# Fitting a nanobody to the strands and helices of POP5

An exposed β-strand poses a mixed chemical problem. Its backbone offers hydrogen bonds with strict geometry, while the side chains around it alternate between greasy and charged. A binder has to cover the former without stranding the latter away from water. The target here, the microsporidian ribonuclease P/MRP protein subunit POP5, presented such a surface, flanked by helices.

Target sequence: MVRQKMRYIAVRIRFEKERNISLETSLLPFLKAKLMDDYGVSGLSKAGHLSVVEYMKHCKIALIRCDVSGYKNLLFTLATIGELNGLKCSMSTIWVSGILKKAMKRILKYVNAEKSMAKAMSK

Starting nanobody: QVQLQQSGGGLVQAGGSLRLSCAASGRTDDILSVGWFRQAPGKEREFVGGIGRVFGSTTYADSVRGRFTISRDDAKATVYLQMNSLKPEDTAVYYCATRSRGYDIRSPEYYDIWGQGTQVTVSS

Predicted starting complex, target first:
């Protein structure tokens, strides 16, 4: 049977002040609330099965899943976030894919590139 | 629909080791993480540890960090809980569970399917 079409969005989160920030309980409710603020109940409903697949706290990358009908709204909402848990931040979309494996590969490529850049700058 | 079959467990002396297994079958495509929880008599179910599906990111409760290790065998669709340096306070029924939505890997409310439970008893 054909499965419901989903989108996997990989997001890099950068905080203005780097601290030990826990997102285990706050990211998903925050996203739902902001999506509601930006697009109302209809826009939140289009996101359907909105979930945080995995959050990699050491590199601050979140992998988010939503229904295909709501992913453009979610991308806009993510791009307009400037604060989370009272801390200034920004979110950069690394990749969008309908296929989980492709999103996984792109995240790994991104993480390796960040590690290589950090190493070169530290001398 | 996912089914979880637990195995392992039993009686062990303090300082000993056990490995629990949680084998998944059925529709596993939507699983986001596998969590281990435990419940001692008269206490609420508590998070022990979990492993994310995508990157294998592990998270542990402070009470077991350094002693318990979660691993997986994707070919067998099985997740393991290796328990070392066991203490009498680790005595509980251990449950594995799968999460297919939400985020909080620690919260039992985000876990949809639960295994049948496995008794672990640690004697002094």
């Amino acid at each position: 049977m054909v499965r419901q079409k989903m989108r996997y969005i990989a997001v890099r989160i950068r905080f203005e002040k780097e601290r030990n920030i826990s997102l285990e309980t706050s990211l998903l409710p925050f996203l739902k609330a902001k999506l509601m603020d930006d697009y109302g109940v209809s826009g939140l409903s289009k996101a359907g099965h909105l979930s945080v697949v995995e959050y990699m706290k050491h590199c601050k990358i979140a992998l988010i899943r939503c229904d295909v009908s709501g992913y453009k709204n979610l991308l806009f909402t993510l791009a307009t976030i400037g604060e989370l848990n009272g801390l200034k931040c920004s979110m950069s979309t690394i990749w969008v894919s309908g296929i989980l494996k492709k999103a996984m590969k792109r995240i790994l490529k991104y993480v390796n590139a960040e590690k290589s850049m950090a190493k070169a700058m530290s001398k | 629909q996912v089914q979880l079959q637990q195995s392992g467990g039993g009686l062990v002396q303090a300082g000993g080791s056990l490995r629990l297994s949680c084998a998944a079958s059925g529709r596993t495509d939507d699983i986001l993480s596998v969590g281990w929880f435990r419940q001692a008599p008269g206490k609420e179910r508590e998070f022990v540890g979990g492993i994310g599906r995508v990157f294998g990111s592990t998270t542990y409760a402070d009470s077991v960090r350094g002693r318990f290790t979660i691993s997986r065998d994707d070919a067998k669709a099985t997740v393991y809980l290796q328990m070392n340096s066991l203490k009498p306070e680790d005595t509980a029924v251990y449950y594995c569970a799968t999460r297919s939505r939400g985020y909080d890997i620690r919260s039992p409310e985000y876990y949809d399917i639960w295994g049948q439970g496995t008794q672990v008893t640690v004697s002094s």

All structures and binding effects described here were computed, not measured. Residues are numbered sequentially along each chain, without an antibody numbering scheme.

In the starting model, the nanobody's CDR3 loop hydrogen-bonded to target strand residues S51, V52, V53 and R65. CDR2 met the target's E54 and reached the helix carrying M104, I107 and L108, while CDR1 touched target V53. Each trial mutated the best design so far, called the parent.

## CDR3 beside the target's L28

Trial 1, Y103->D, was predicted to improve binding. The tyrosine had rested against target L28 and V52. Aspartate kept those contacts and added a hydrogen bond to the L28 backbone, suggesting that a short hydrogen-bond acceptor suited this spot better than a large ring. The variant became the parent.

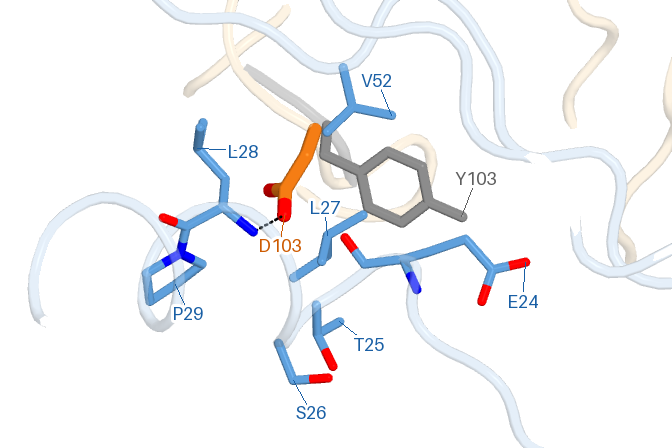
Y103->D near target L28 and V52, with the old side chain in gray, the new one in orange and target residues in blue. Dashes in these pictures mark polar contacts in a single prediction; the description keeps to bonds found in a majority of the models.

## CDR2 and CDR1 around the target's V53 and E54

In trial 2, G52->R sharply reduced predicted binding. This CDR2 glycine had only grazed target E54, and with arginine the nanobody could not be placed confidently. A positive charge near a glutamate might look attractive, but the loop may have lacked room for it.

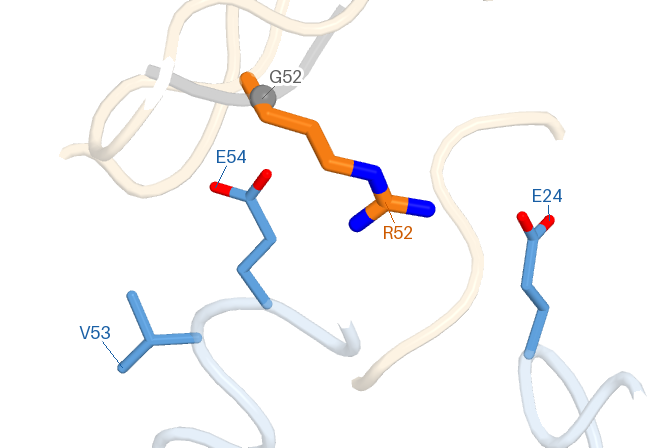
G52->R with target E24, V53 and E54.

Trial 3 tried G52->S, and predicted binding again fell steeply. No reliable complex emerged. Since even serine was poorly tolerated, the glycine probably mattered for tight spacing or backbone shape more than for its faint contact with target E54.

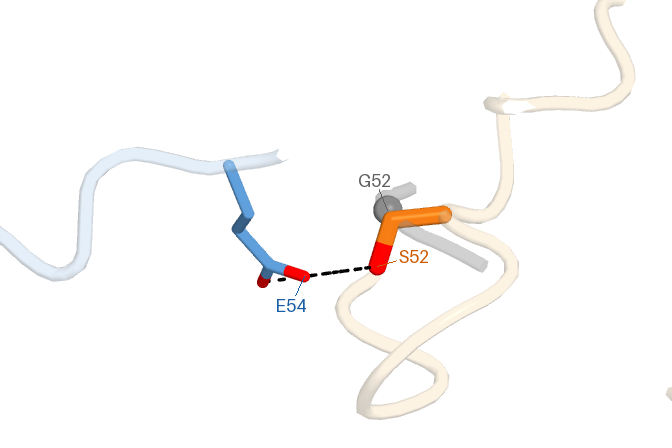
G52->S beside target E54.

F55->N, in trial 4, was predicted to impair binding severely. The parent's phenylalanine lay against target E54, M56, M104, I107 and L108, and its backbone hydrogen-bonded to E54. The variant's placement was uncertain, but a small polar amide would plausibly be a poor cover for this largely hydrophobic patch.

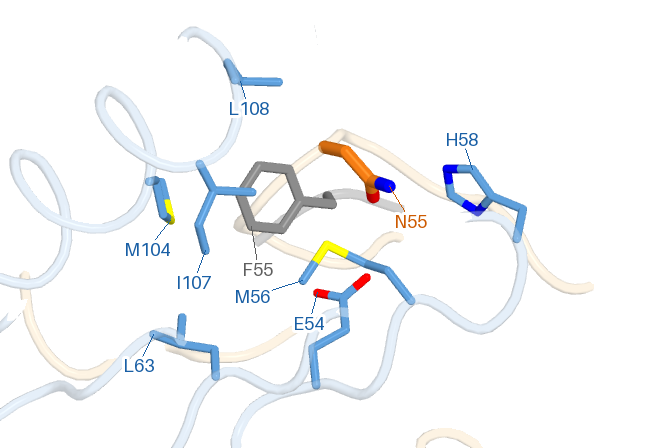
F55->N among target E54, M56, M104, I107 and L108.

With L32->T in trial 5, predicted binding was reduced. The CDR1 leucine had leaned on target V53, and the variant gave no dependable binding geometry. Threonine, shorter and more polar, may have been unable to maintain that nonpolar contact.

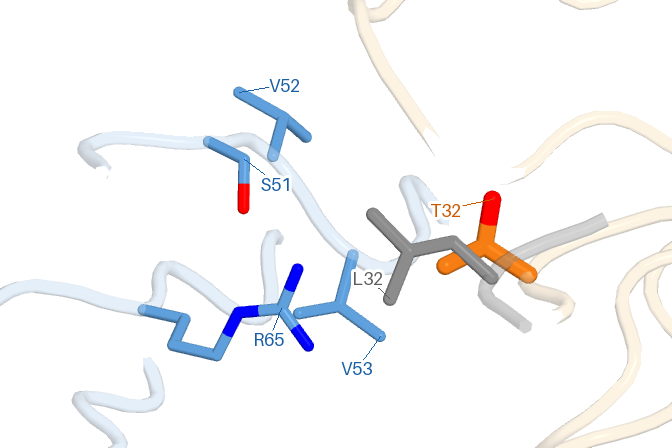
L32->T near target S51, V53 and R65.

## The hydrophobic patch and the strand backbone

Trial 6 combined F55->W + D103->W + I105->F and greatly reduced predicted binding. In the parent, F55 covered the hydrophobic patch, D103 bonded to the target's L28 backbone, and I105 just brushed target E24. The enlarged side chains may have crowded the interface, although without a trustworthy model none could be singled out.

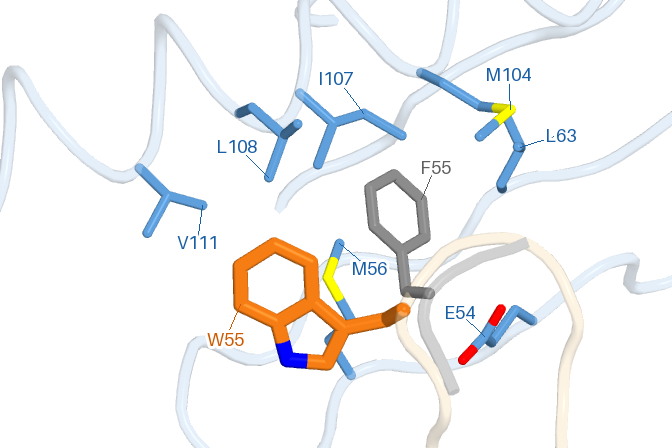
F55->W with target M56, L63, M104, I107 and L108.

Trial 7, F55->G, was predicted to impair binding heavily. Glycine removed the ring that had spanned target M56 and the neighboring helix, and the complex was left unresolved. Lost hydrophobic contact and a floppier loop were both plausible causes.

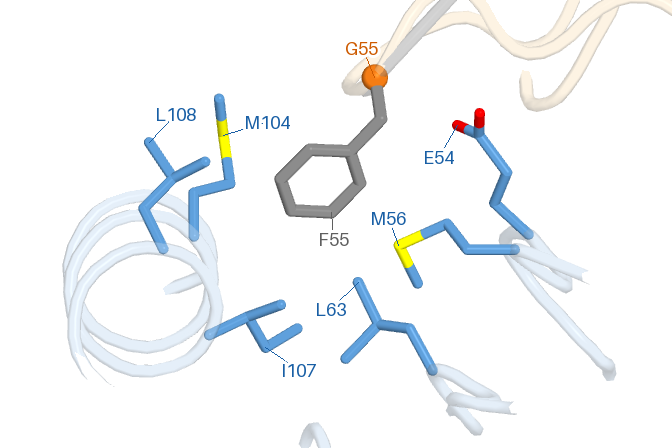
F55->G laid onto the parent's pose, near target M56, M104, I107 and L108.

Predicted binding dropped sharply with G102->I in trial 8. The CDR3 glycine had used its backbone to hydrogen-bond with target S51 and with the backbone of target V52. The variant found no convincing fit, perhaps because a branched side chain obstructed the close approach that backbone pairing requires.

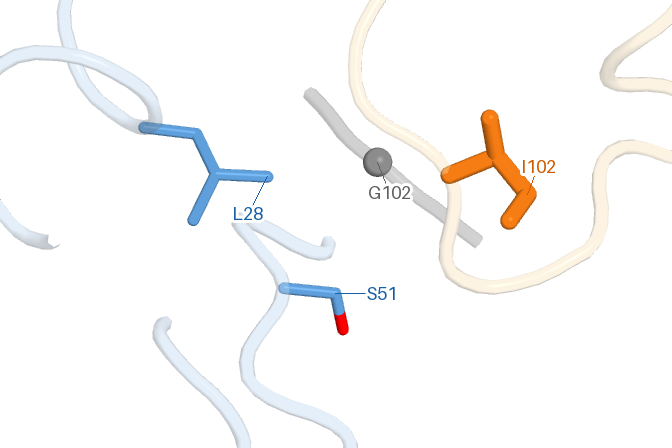
G102->I with target L28 and S51.

Trial 9 made G52->L, which strongly reduced predicted binding. Where glycine had skimmed target E54, leucine yielded no reliable arrangement. Charged, small polar and hydrophobic replacements had now fared alike, pointing to a need for glycine itself.

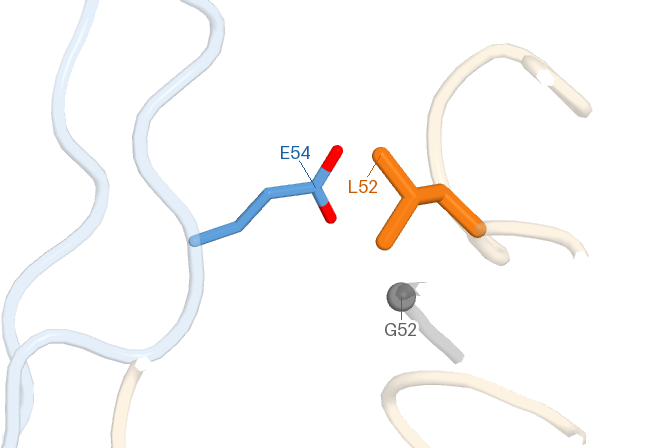
G52->L next to target E54.

## CDR3 and its neighboring loops

In trial 10, G52->P + D103->N + D104->I was predicted to impair binding greatly. The parent's D104 had touched target E24 and T25 and shared a backbone hydrogen bond with E24, next to D103's bond to target L28. The new contacts could not be established. Losing the binder's G52 might have been enough, so the result said little about either CDR3 mutation.

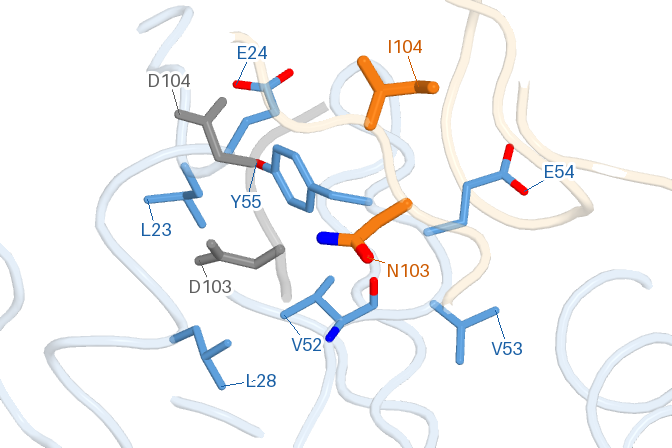
D103->N + D104->I overlaid on the parent's pose, with target E24, L28 and V52.

L32->V + F55->H + D103->K, trial 11, left predicted binding much reduced. It shortened the side chain facing target V53, put a more polar ring at the hydrophobic patch and reversed the charge beside target L28. Any of these could have hurt, and the modelled complex was too uncertain to tell them apart.

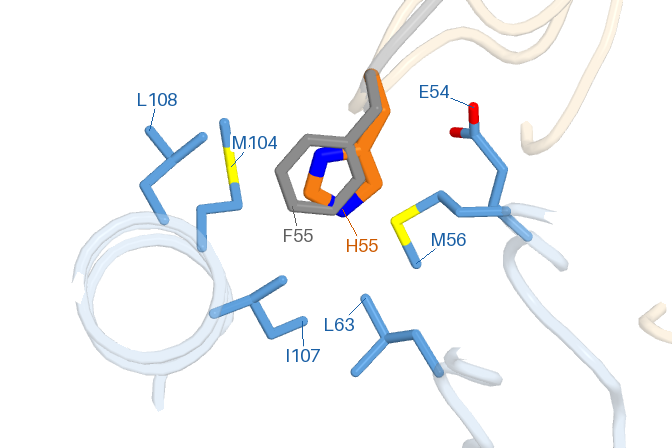
F55->H superimposed on the parent's pose, among target E54, M56, M104 and I107.

Trial 12 introduced L32->T + V54->F + G102->N, with a large loss of predicted binding. The parent's V54 had contacted target L100 and M104 while its backbone bonded to E54. No credible placement was found for the variant. Because L32->T and another replacement of G102 had each been unfavorable alone, the effect of the phenylalanine remained unknown.

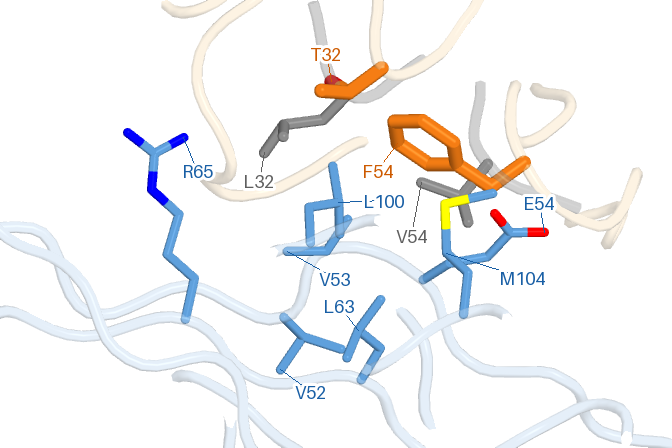
V54->F + L32->T with target V53, E54, L100 and M104.

D103->F, in trial 13, was predicted to impair binding severely. Phenylalanine could not supply aspartate's hydrogen bond to the target's L28 backbone, and its own position was poorly defined. The starting tyrosine had been accommodated, so a polar group may have mattered here, though the contacts did not explain the difference between the two rings.

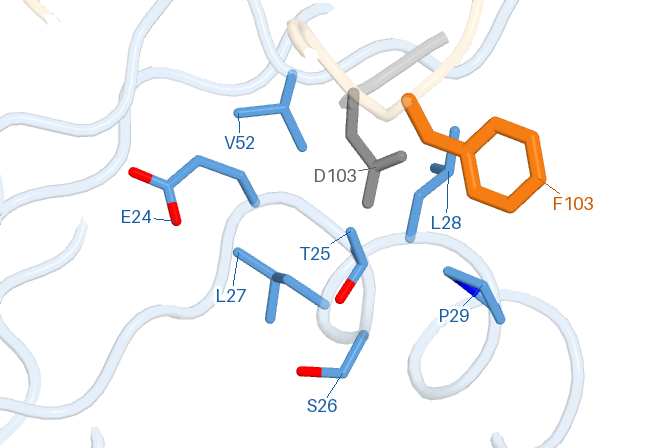
D103->F laid onto the parent's pose, near target L28, P29 and V52.

## CDR2 between the target's E54 and M104

Trial 14, V54->I + F55->I + S100->T, was predicted to improve binding. The binder's I54 kept the backbone bond to target E54 and now nestled against V53, E54, M56, L63, I107 and L108, taking over much of the former phenylalanine's patch. Its neighbor I55 retained a backbone bond to target E54 but packed only against M56. In CDR3, T100 preserved serine's backbone bond to target R65.

Nearby contacts shifted too. The binder's R53 gained a backbone bond to target E54 and contact with M104, while its G56 and S57 lost their backbone bonds to E54, and S57 stopped packing there. The loop seemed to have found another way to cover the patch, though no mutation could be credited alone. All three were carried forward.

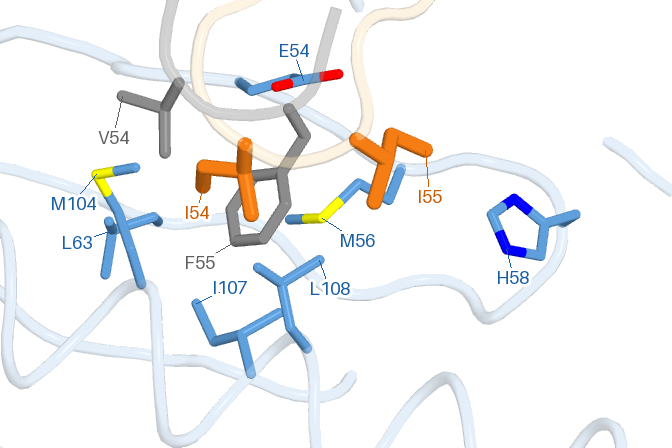
V54->I + F55->I among target E54, M56, L63, I107 and L108.

In trial 15, S57->N greatly reduced predicted binding relative to this new parent. Serine had hydrogen-bonded to target E54, whereas asparagine made only glancing contact with target E54, Y55, M56 and K57. The binder's I54 gained contact with target M104, evidently without compensating. The longer amide probably fitted beside the glutamate less well than the compact hydroxyl.

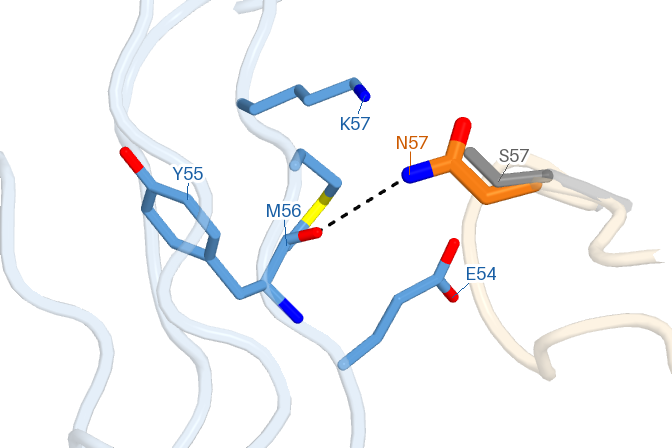
S57->N beside target E54, Y55, M56 and K57.

Predicted binding fell steeply with R53->H + I55->V + G56->R in trial 16. The parent's R53 and I55 had bonded to target E54 through their backbones and touched target M104 and M56 respectively, while G56 scarcely reached E54. The variant could not be positioned reliably. Shorter packing side chains or the loss of a flexible glycine may have disturbed the loop.

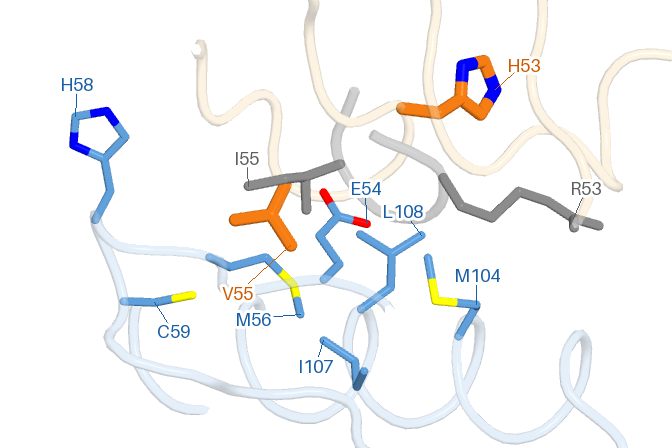
I55->V + R53->H with target E54, M56 and M104.

## CDR1 over the target's strands

Trial 17, L32->F, was predicted to improve binding and was kept. Leucine had contacted only target V53, but phenylalanine also reached S51 and R65. Its broad, flat ring plausibly covered more of the strand surface. The gain came despite losses in CDR2: I54's contact with target L108, and the hydrogen bonds to target E54 from S57 and the I55 backbone.

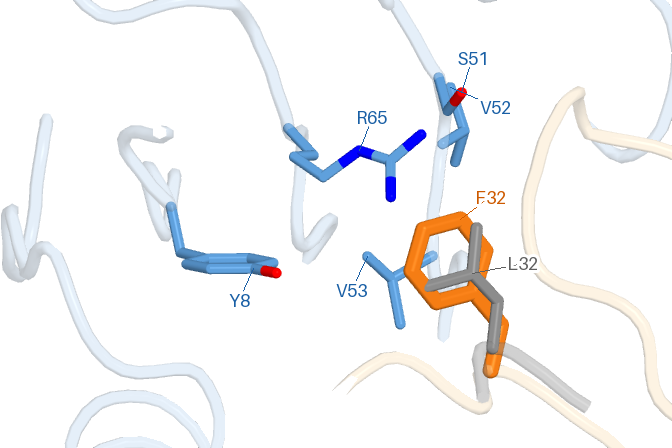
L32->F with target Y8, S51, V53 and R65.

## The interface as a whole

The best design carried L32->F + V54->I + F55->I + S100->T + Y103->D. Its predicted binding was greatly improved over the start, and its interface was modelled with moderate confidence.

Final nanobody: QVQLQQSGGGLVQAGGSLRLSCAASGRTDDIFSVGWFRQAPGKEREFVGGIGRIIGSTTYADSVRGRFTISRDDAKATVYLQMNSLKPEDTAVYYCATRTRGDDIRSPEYYDIWGQGTQVTVSS

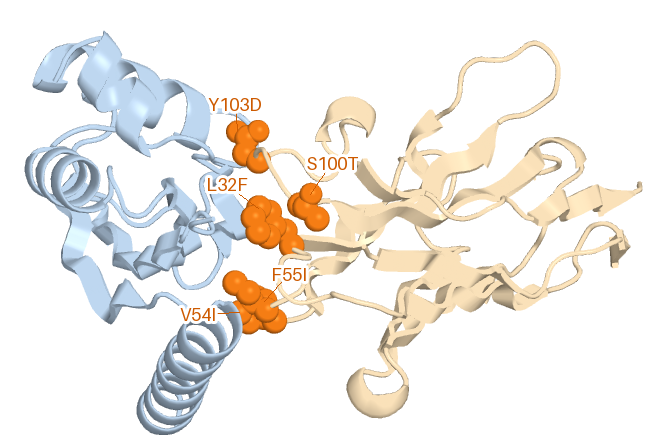
The final complex, with the target in pale blue, the binder in pale orange and side chains that differ from the start as orange spheres.

The predictions favored hydrophobic cover around a set of backbone hydrogen bonds. On the binder, that meant an aromatic ring at 32 over target V53 and R65, and nonpolar side chains at 54 and 55 facing the patch around target M56, L63 and I107. Paired isoleucines served there, with R53 alongside on target M104. The binder's R99, T100 and G102 supplied hydrogen bonds to the target's strands.

Aspartate was the preferred residue tried at binder position 103, where it still touched target L28 and V52, although its hydrogen bond was absent from the final model. Serine was favored over asparagine at 57, though its bond also did not persist. The predictions argued against replacing the binder's glycines at 52 and 102, putting asparagine or glycine at 55, shortening 32 to threonine, or placing phenylalanine at 103.